Q: What surface of the target does this nanobody cover?

A: The target is an FMN-binding protein from Xianfuyuplasma coldseepsis. The modelled site brings together a short segment near its N terminus, several strands and their adjoining loops, with a mix of nonpolar side chains, acidic groups and exposed backbone.

Q: Here are the sequences, numbered sequentially along each chain rather than by an antibody scheme.

Target: MFITLSQNMKTINAITIPEVDITSWEDTVVQGEYYYKDQIGATVEVTITDGTITDIRFIEHLYGLGGKAEVIIDDIIAQQTLQVDDVAGATTSSHVIKLAILNALEEE

Starting nanobody: EVQLVESGGGLVQAGESLRLSCAASGSILSSAYAGWYRQPPGKQREGVAAIAADGYTFYAESVKGRFAISKANAKNTVYLQMNSLRPEDTAVYYCKVLVDRTIYWGQGTQVTVSS

Predicted starting complex, target first:
């Protein structure tokens, strides 16, 4: 059986963002990215100290209208989870940033 | 290299309409994220409307219901239909295209809405 996925950019909003447990990680800096068809996307550098995210830096952020979503990194750092509310009026860009961070954290 | 040429700006009265065009060199819009941005006098550039390669559209809250973005891939052109114009819509309007992780900007076209 083939499942046909939606081909539009709003499908980014439906991607599940799981919990990632980094509490046992050694201090490190990791990089991750997510781009939708080479259009919008982000590349981020995530700094991990004592098993917590202490900084998130944008290497690249290609955004349309949702550039204000960059403030979401403050909530992610403060709450130590990707399970924070999306920035109002910038849901798709909020998800892009979360997915880029997720990809950094899922790198071995 | 992609070049973008905006046209259709001008001086209009509040409540009137304008249609902006952004013609891109090459056949790139079927794979591009394209949009319109504006810089009001004395303010930072802000996003107005965008259309993804798949045709999905995005709008700033201040223009929803009044502006409509569209594209014609065969003409490699992006349009912004601006209805019910207000003095606060006065700005230089810029076309922006994202393709192959590269950003292209147009030179801008002035829109002035008098009361």
């Amino acid at each position: 059986m083939f499942i046909t996925l939606s081909q539009n950019m709003k499908t980014i909003n439906a991607i599940t963002i799981p919990e990632v447990d980094i509490t046992s990680w050694e201090d490190t800096v990791v990089q991750g990215e997510y781009y939708y068809k080479d259009q919008i996307g982000a590349t981020v550098e995530v700094t991990i100290t004592d098993g917590t995210i202490t900084d998130i830096r944008f290497i690249e952020h290609l955004y349309g209208l949702g550039g204000k979503a960059e403030v979401i990194i403050d909530d992610i750092i403060a709450q130590q989870t990707l399970q924070v509310d999306d920035v109002a009026g910038a849901t798709t860009s909020s998800h892009v940033i979360k997915l880029a961070i997720l990809n950094a954290l899922e790198e071995e | 290299e992609v070049q973008l040429v905006e046209s259709g700006g001008g001086l209009v009265q509040a409540g009137e309409s304008l249609r902006l065009s952004c013609a891109a060199s090459g056949s790139i819009l079927s794979s591009a994220y394209a949009g319109w941005y504006r810089q009001p006098p004395g303010k930072q550039r802000e996003g107005v409307a965008a259309i993804a390669a798949d045709g999905y559209t995005f709008y700033a809250e201040s223009v929803k219901g009044r502006f409509a973005i569209s594209k014609a891939n065969a003409k490699n052109t992006v349009y912004l239909q601006m209805n019910s114009l207000r003095p606060e819509d006065t700005a230089v309007y810029y076309c922006k295209v994202l393709v192959d992780r590269t950003i292209y900007w147009g030179q801008g076209t002035q829109v002035t809405v008098s009361s």

What are the comparisons based on?

A: The structures are predicted, and every binding outcome is computed from them rather than measured. Each variant is compared with the reference, the best design up to that point.

Q: What does D100P do in the binder's CDR3?

A: It is predicted to be very damaging. D100 lies near the target's D38, and proline removes that like-charge pairing, yet no reliable binding pose emerges. Proline may restrict the loop's backbone unfavorably.

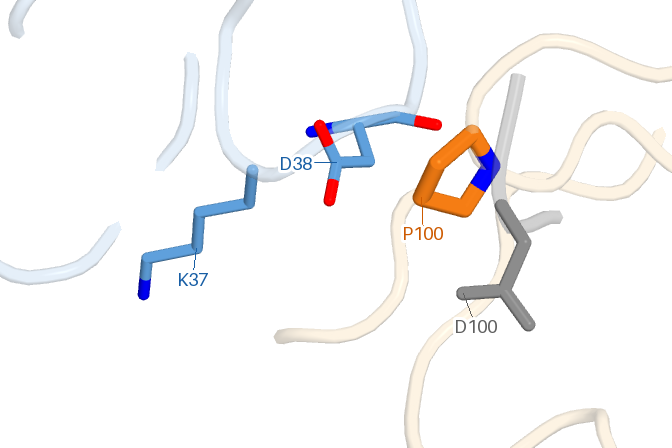
D100P is overlaid on the reference pose, with the old side chain gray, the new one orange, and target residues K37 and D38 blue. Dashes in these pictures mark polar contacts in a single prediction; the description keeps to bonds found in a majority of the models.

Q: And Y56D, in CDR2?

A: This mutation is predicted to strengthen binding. Like tyrosine, aspartate rests against the target's N8 and K10, but it adds hydrogen bonds to the backbone of M9 and K10. Nearby, binder T57 gains a backbone hydrogen bond to K10, and binder F58 also meets that lysine. A small carboxylate is a good acceptor for backbone NH groups, which may explain the gain. This variant becomes the reference.

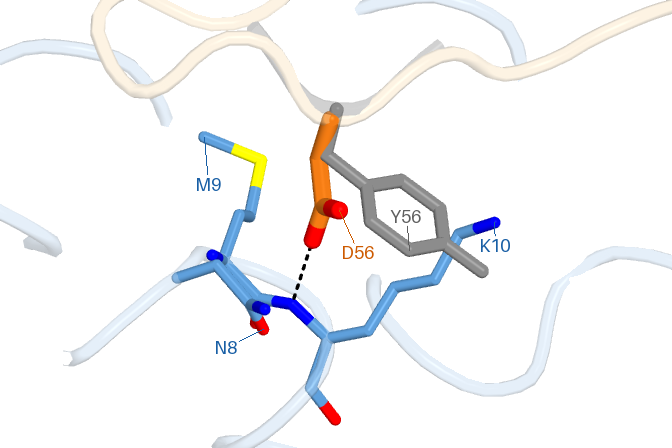
Y56D is shown with target residues N8, M9 and K10.

Q: How does Y59F fare, further along CDR2?

A: It is predicted to be tolerated, with binding essentially unchanged. Either ring only grazes the target's L65, so the hydroxyl seems to matter little. Binder Y33 picks up a hydrogen bond to the L65 backbone without evident benefit, and the mutation is not kept.

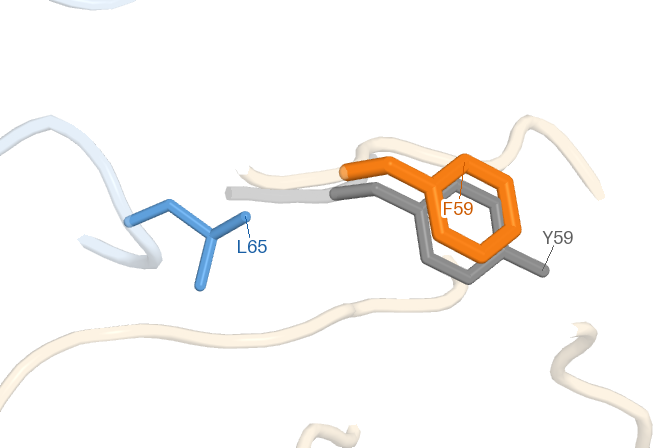
Y59F appears beside target residue L65.

Q: What about its neighbor, with F58I?

A: Binding is predicted to weaken sharply. In the reference, F58 lies against the target's M9 and K10, whereas the isoleucine variant cannot be placed with confidence. A branched side chain may be a poor substitute for the flat ring.

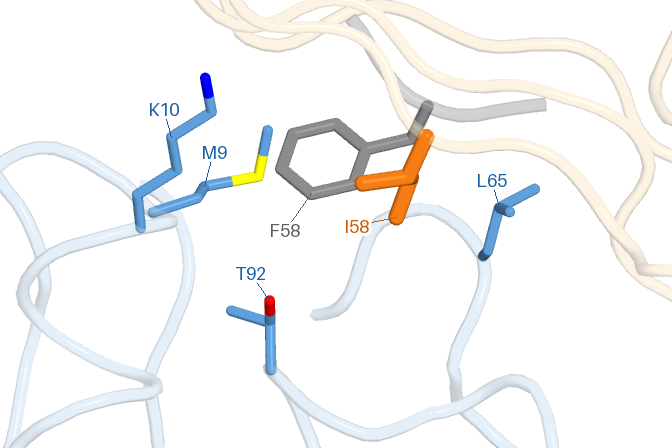
F58I is shown with target residues M9, K10, L65 and T92.

Q: And F58M?

A: Methionine is also predicted to be highly damaging, leaving the pose uncertain. It is nonpolar and flexible, so hydrophobicity alone seems insufficient to replace the ring against target M9 and K10.

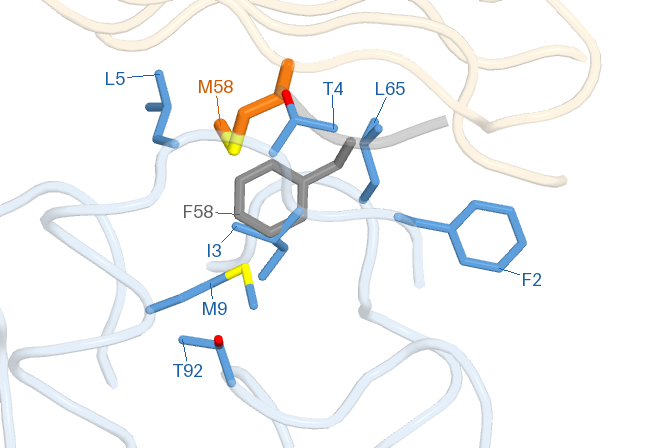
F58M appears with target residues including M9, L65 and T92.

Q: Back in CDR3, what happens with D100G?

A: It is predicted to diminish binding greatly. The charge near target D38 disappears, but so does any dependable pose. Since flexible glycine and rigid proline both do poorly, aspartate may support the loop's shape.

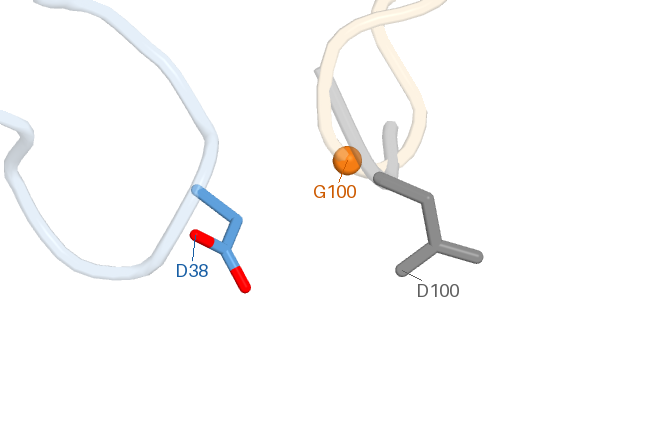
D100G is overlaid on the reference pose near target D38.

Q: What does D54N do in CDR2?

A: The prediction is much weaker binding. D54 touches the target's N8 and hydrogen bonds to Y36 and the M9 backbone, while asparagine yields no convincing complex. The two are similar in size, which suggests that the charge or the second acceptor oxygen matters.

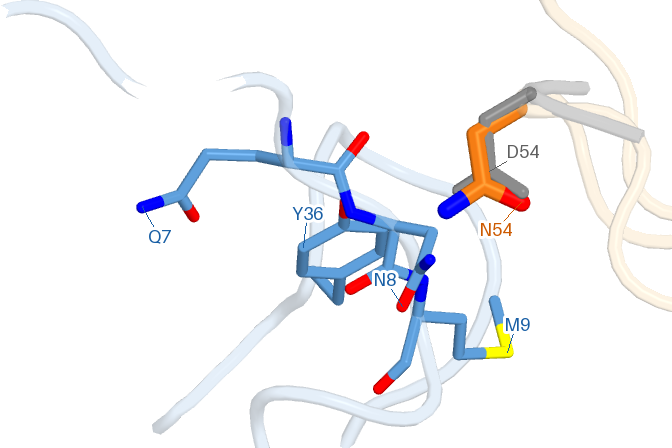
D54N is overlaid on the reference pose with target Q7, N8, M9 and Y36.

Q: How about Y33F, in CDR1?

A: It is predicted to be advantageous. Phenylalanine keeps tyrosine's contacts with the target's M9, Q39, I40 and G64, and the binder's framework residue Y37 now packs against G64. This partly nonpolar spot may prefer a ring without a hydroxyl, though the ring's unchanged contacts do not establish that. Y33F joins Y56D in the reference.

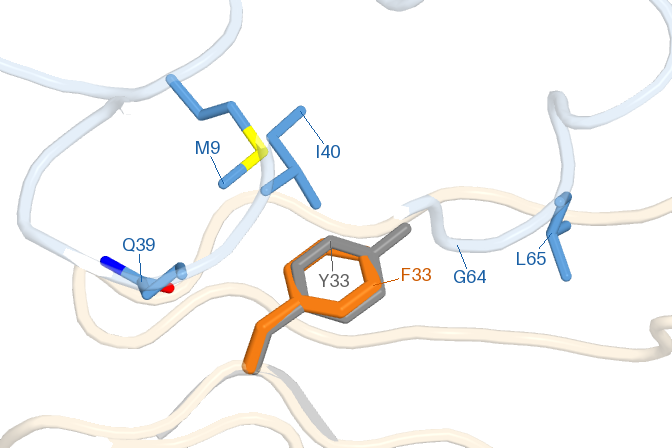
Y33F is shown among target residues M9, Q39, I40, G64 and L65.

Q: What follows from A50P, at the start of CDR2?

A: Binding is predicted to diminish steeply. Alanine contacts the target's L65, but with proline the binder has no clear placement. Losing a backbone NH may disturb the strand leading into the loop.

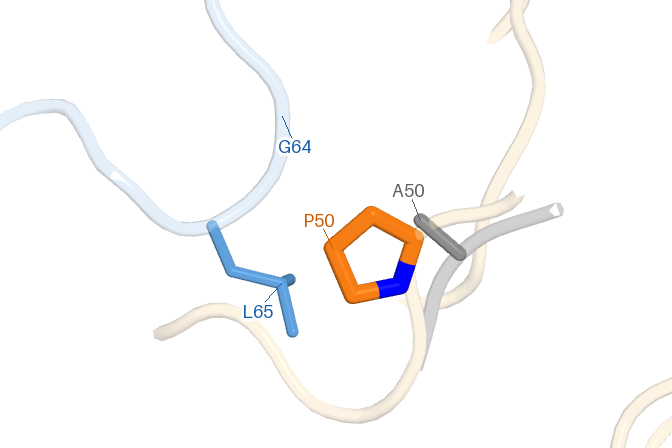
A50P is overlaid on the reference pose beside target G64 and L65.

Q: What about F58V?

A: Valine is predicted to be severely damaging. In this reference F58 spans the target's M9, K10 and L65. Valine is probably too short to cover them, and its pose is unreliable.

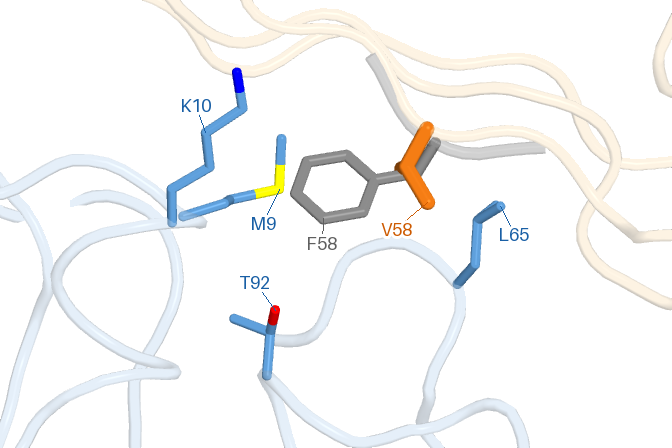
F58V appears with target residues M9, K10, L65 and T92.

Q: And L98W, in CDR3?

A: That mutation is predicted to weaken binding greatly. Leucine sits against the target's Q39 and L62, where a bulky indole may not fit. No trustworthy pose results.

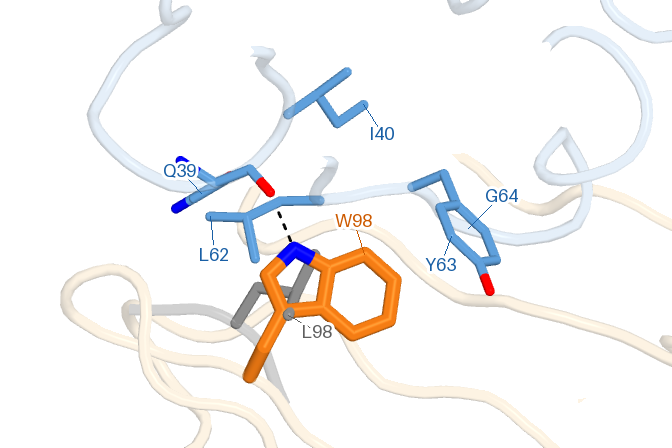
L98W is shown with target residues Q39, I40, L62, Y63 and G64.

Q: How does A32T fare in CDR1?

A: It is predicted to be very damaging, with no well-defined complex. Alanine only brushes the target's Q39, so the contacts do not explain such a large effect.

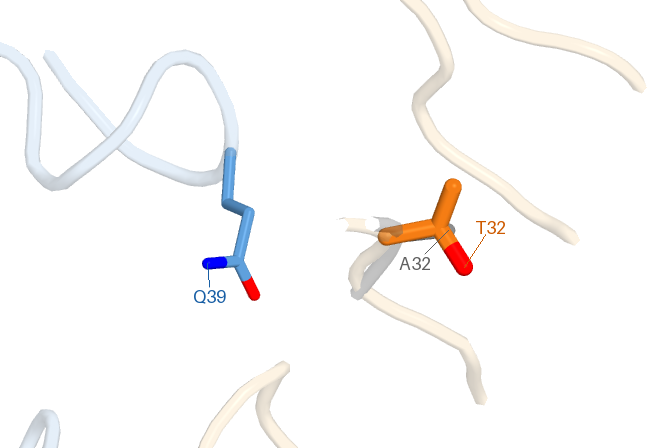
A32T is overlaid on the reference pose near target Q39.

Q: What does D100G do now that the reference carries Y33F?

A: Again, it is predicted to diminish binding sharply. D100 still sits near target D38, and glycine still leaves the pose in doubt. The apparent repulsion is a poor guide to this position.

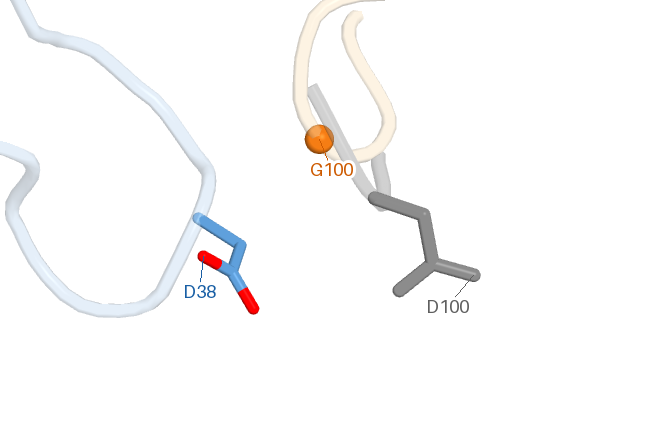
D100G is overlaid on the reference pose beside target D38.

Q: What about T57Y, in CDR2?

A: Much weaker binding is predicted. T57 hydrogen bonds through its backbone to the target's K10, and the variant has no reliable placement. Tyrosine could in principle make the same bond, so the cause may be its bulk or a change in local conformation.

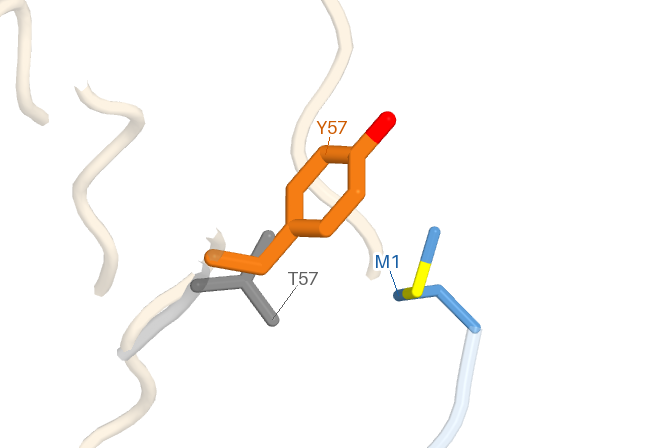
T57Y appears with target residue M1.

Q: What happens with R101H, in CDR3?

A: Histidine is predicted to be highly damaging. Arginine forms a salt bridge with the target's E33, lies against Y35, D38 and L62, and shares a backbone hydrogen bond with D38. Shorter and mostly neutral, histidine probably cannot replace the salt bridge, and no credible pose remains.

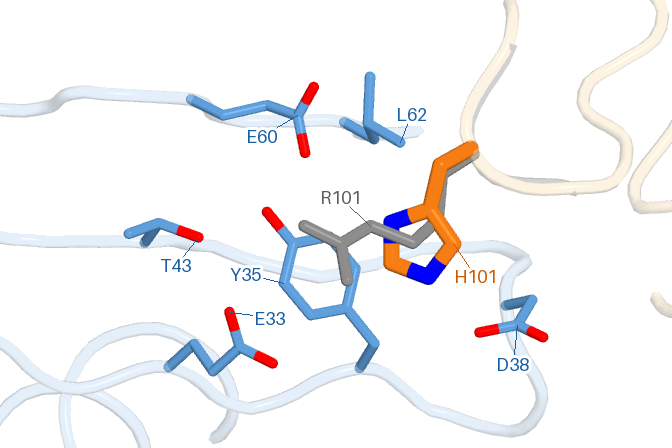
R101H is overlaid on the reference pose with target residues including E33, Y35, D38 and E60.

Q: And F58R, in CDR2?

A: It is predicted to weaken binding substantially. The ring's contacts with target M9, K10 and L65 give way to a different pose, in which arginine hydrogen bonds to the backbone of target Q79 and Q80. Those bonds probably reflect a displaced binder rather than a useful new site.

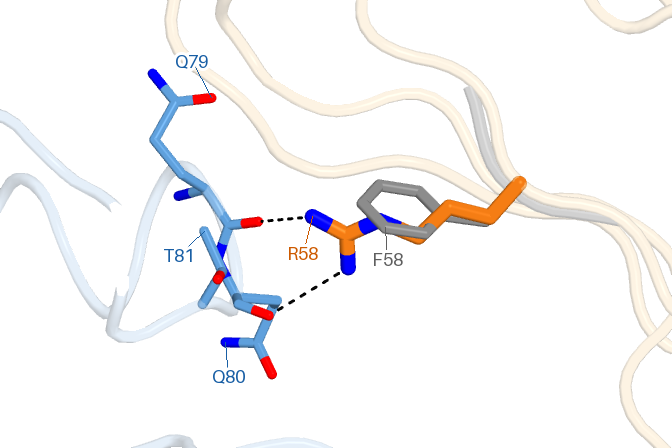
F58R is shown near target Q79, Q80 and T81, with the reference binder overlaid on the new pose.

Q: How does R101Y compare with the reference?

A: Binding is predicted to diminish greatly, and the pose becomes uncertain. Tyrosine offers a surface for packing but no positive charge for target E33. As with histidine, arginine's charge and reach appear hard to replace.

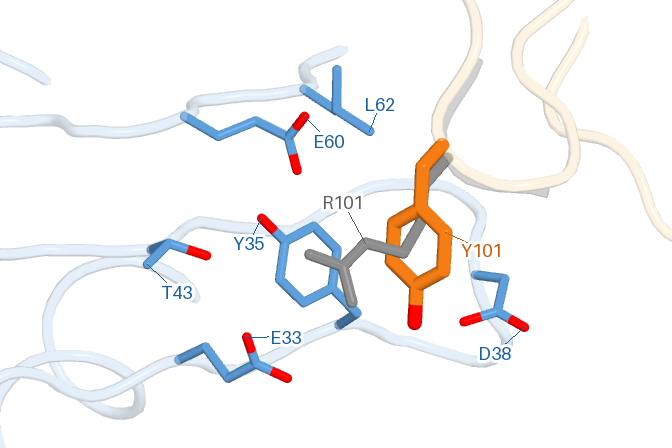
R101Y is overlaid on the reference pose with target residues including E33, Y35, D38 and L62.

Q: What does A50F do in CDR2?

A: It is predicted to boost binding greatly. Alanine reaches only the target's L65, while phenylalanine covers both G64 and L65. Binder L98 gains contact with target Y63, although binder Y37 loses its packing against L65. Glycine has no side chain, so the ring can plausibly lie close to the loop and fill space that alanine leaves empty. A50F is carried into the reference.

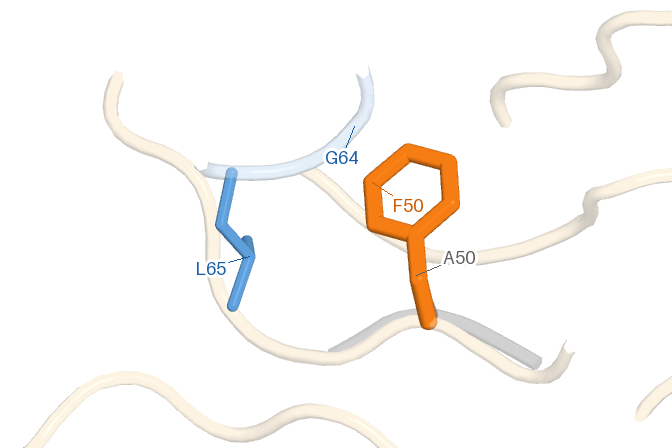
A50F is shown with target residues G64 and L65.

Q: And L98Y, in CDR3?

A: This is predicted to be severely damaging. Leucine now contacts the target's Q39, L62 and Y63, whereas tyrosine gives no dependable pose. Together with the tryptophan variant, this suggests little room for a large aromatic side chain.

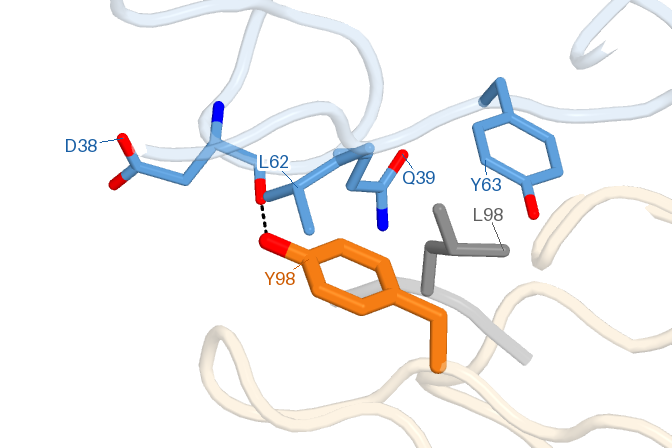
L98Y appears with target residues D38, Q39, L62 and Y63.

Q: Which design is best overall?

A: It is Y33F/A50F/Y56D, which has a confidently modelled interface and is predicted to bind far better than the starting nanobody.

Final sequence: EVQLVESGGGLVQAGESLRLSCAASGSILSSAFAGWYRQPPGKQREGVAFIAADGDTFYAESVKGRFAISKANAKNTVYLQMNSLRPEDTAVYYCKVLVDRTIYWGQGTQVTVSS

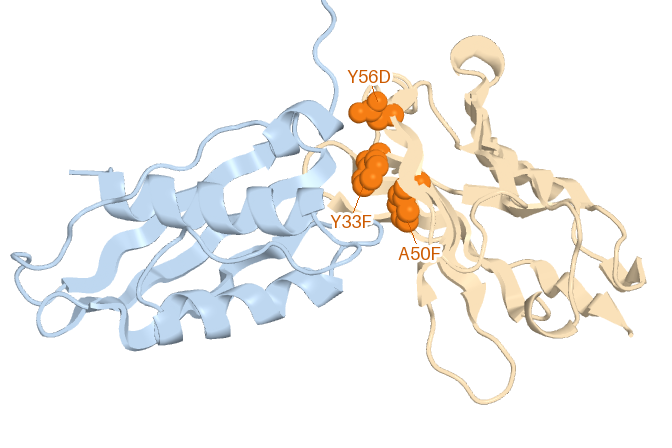
The whole final complex shows the target in pale blue and the binder in pale orange, with the Y33F/A50F/Y56D side chains as orange spheres.

Q: What does this target want from a binder?

A: The predictions favor nonpolar rings around the target's M9, G64 and L65, supplied by binder F33, F50 and F58. Along the target's N8 to K10 segment, they favor aspartates at binder positions 54 and 56, which accept backbone hydrogen bonds. In CDR3, they favor leucine at 98 against target Q39, L62 and Y63, and arginine at 101, which forms salt bridges with both E33 and E60 of the target in the final model. Binder Y37 and K96 add hydrogen bonds to the target's backbone at G64 and Y63, respectively, though no variant tests them.

They argue against aliphatic or positively charged replacements at binder position 58, large aromatics at 98, proline at 50, and loss of charge at 54 or 101. A32, T57 and D100 are also best kept on this evidence, since even a faint, backbone-only or seemingly repulsive contact can belong to a residue on which predicted binding depends.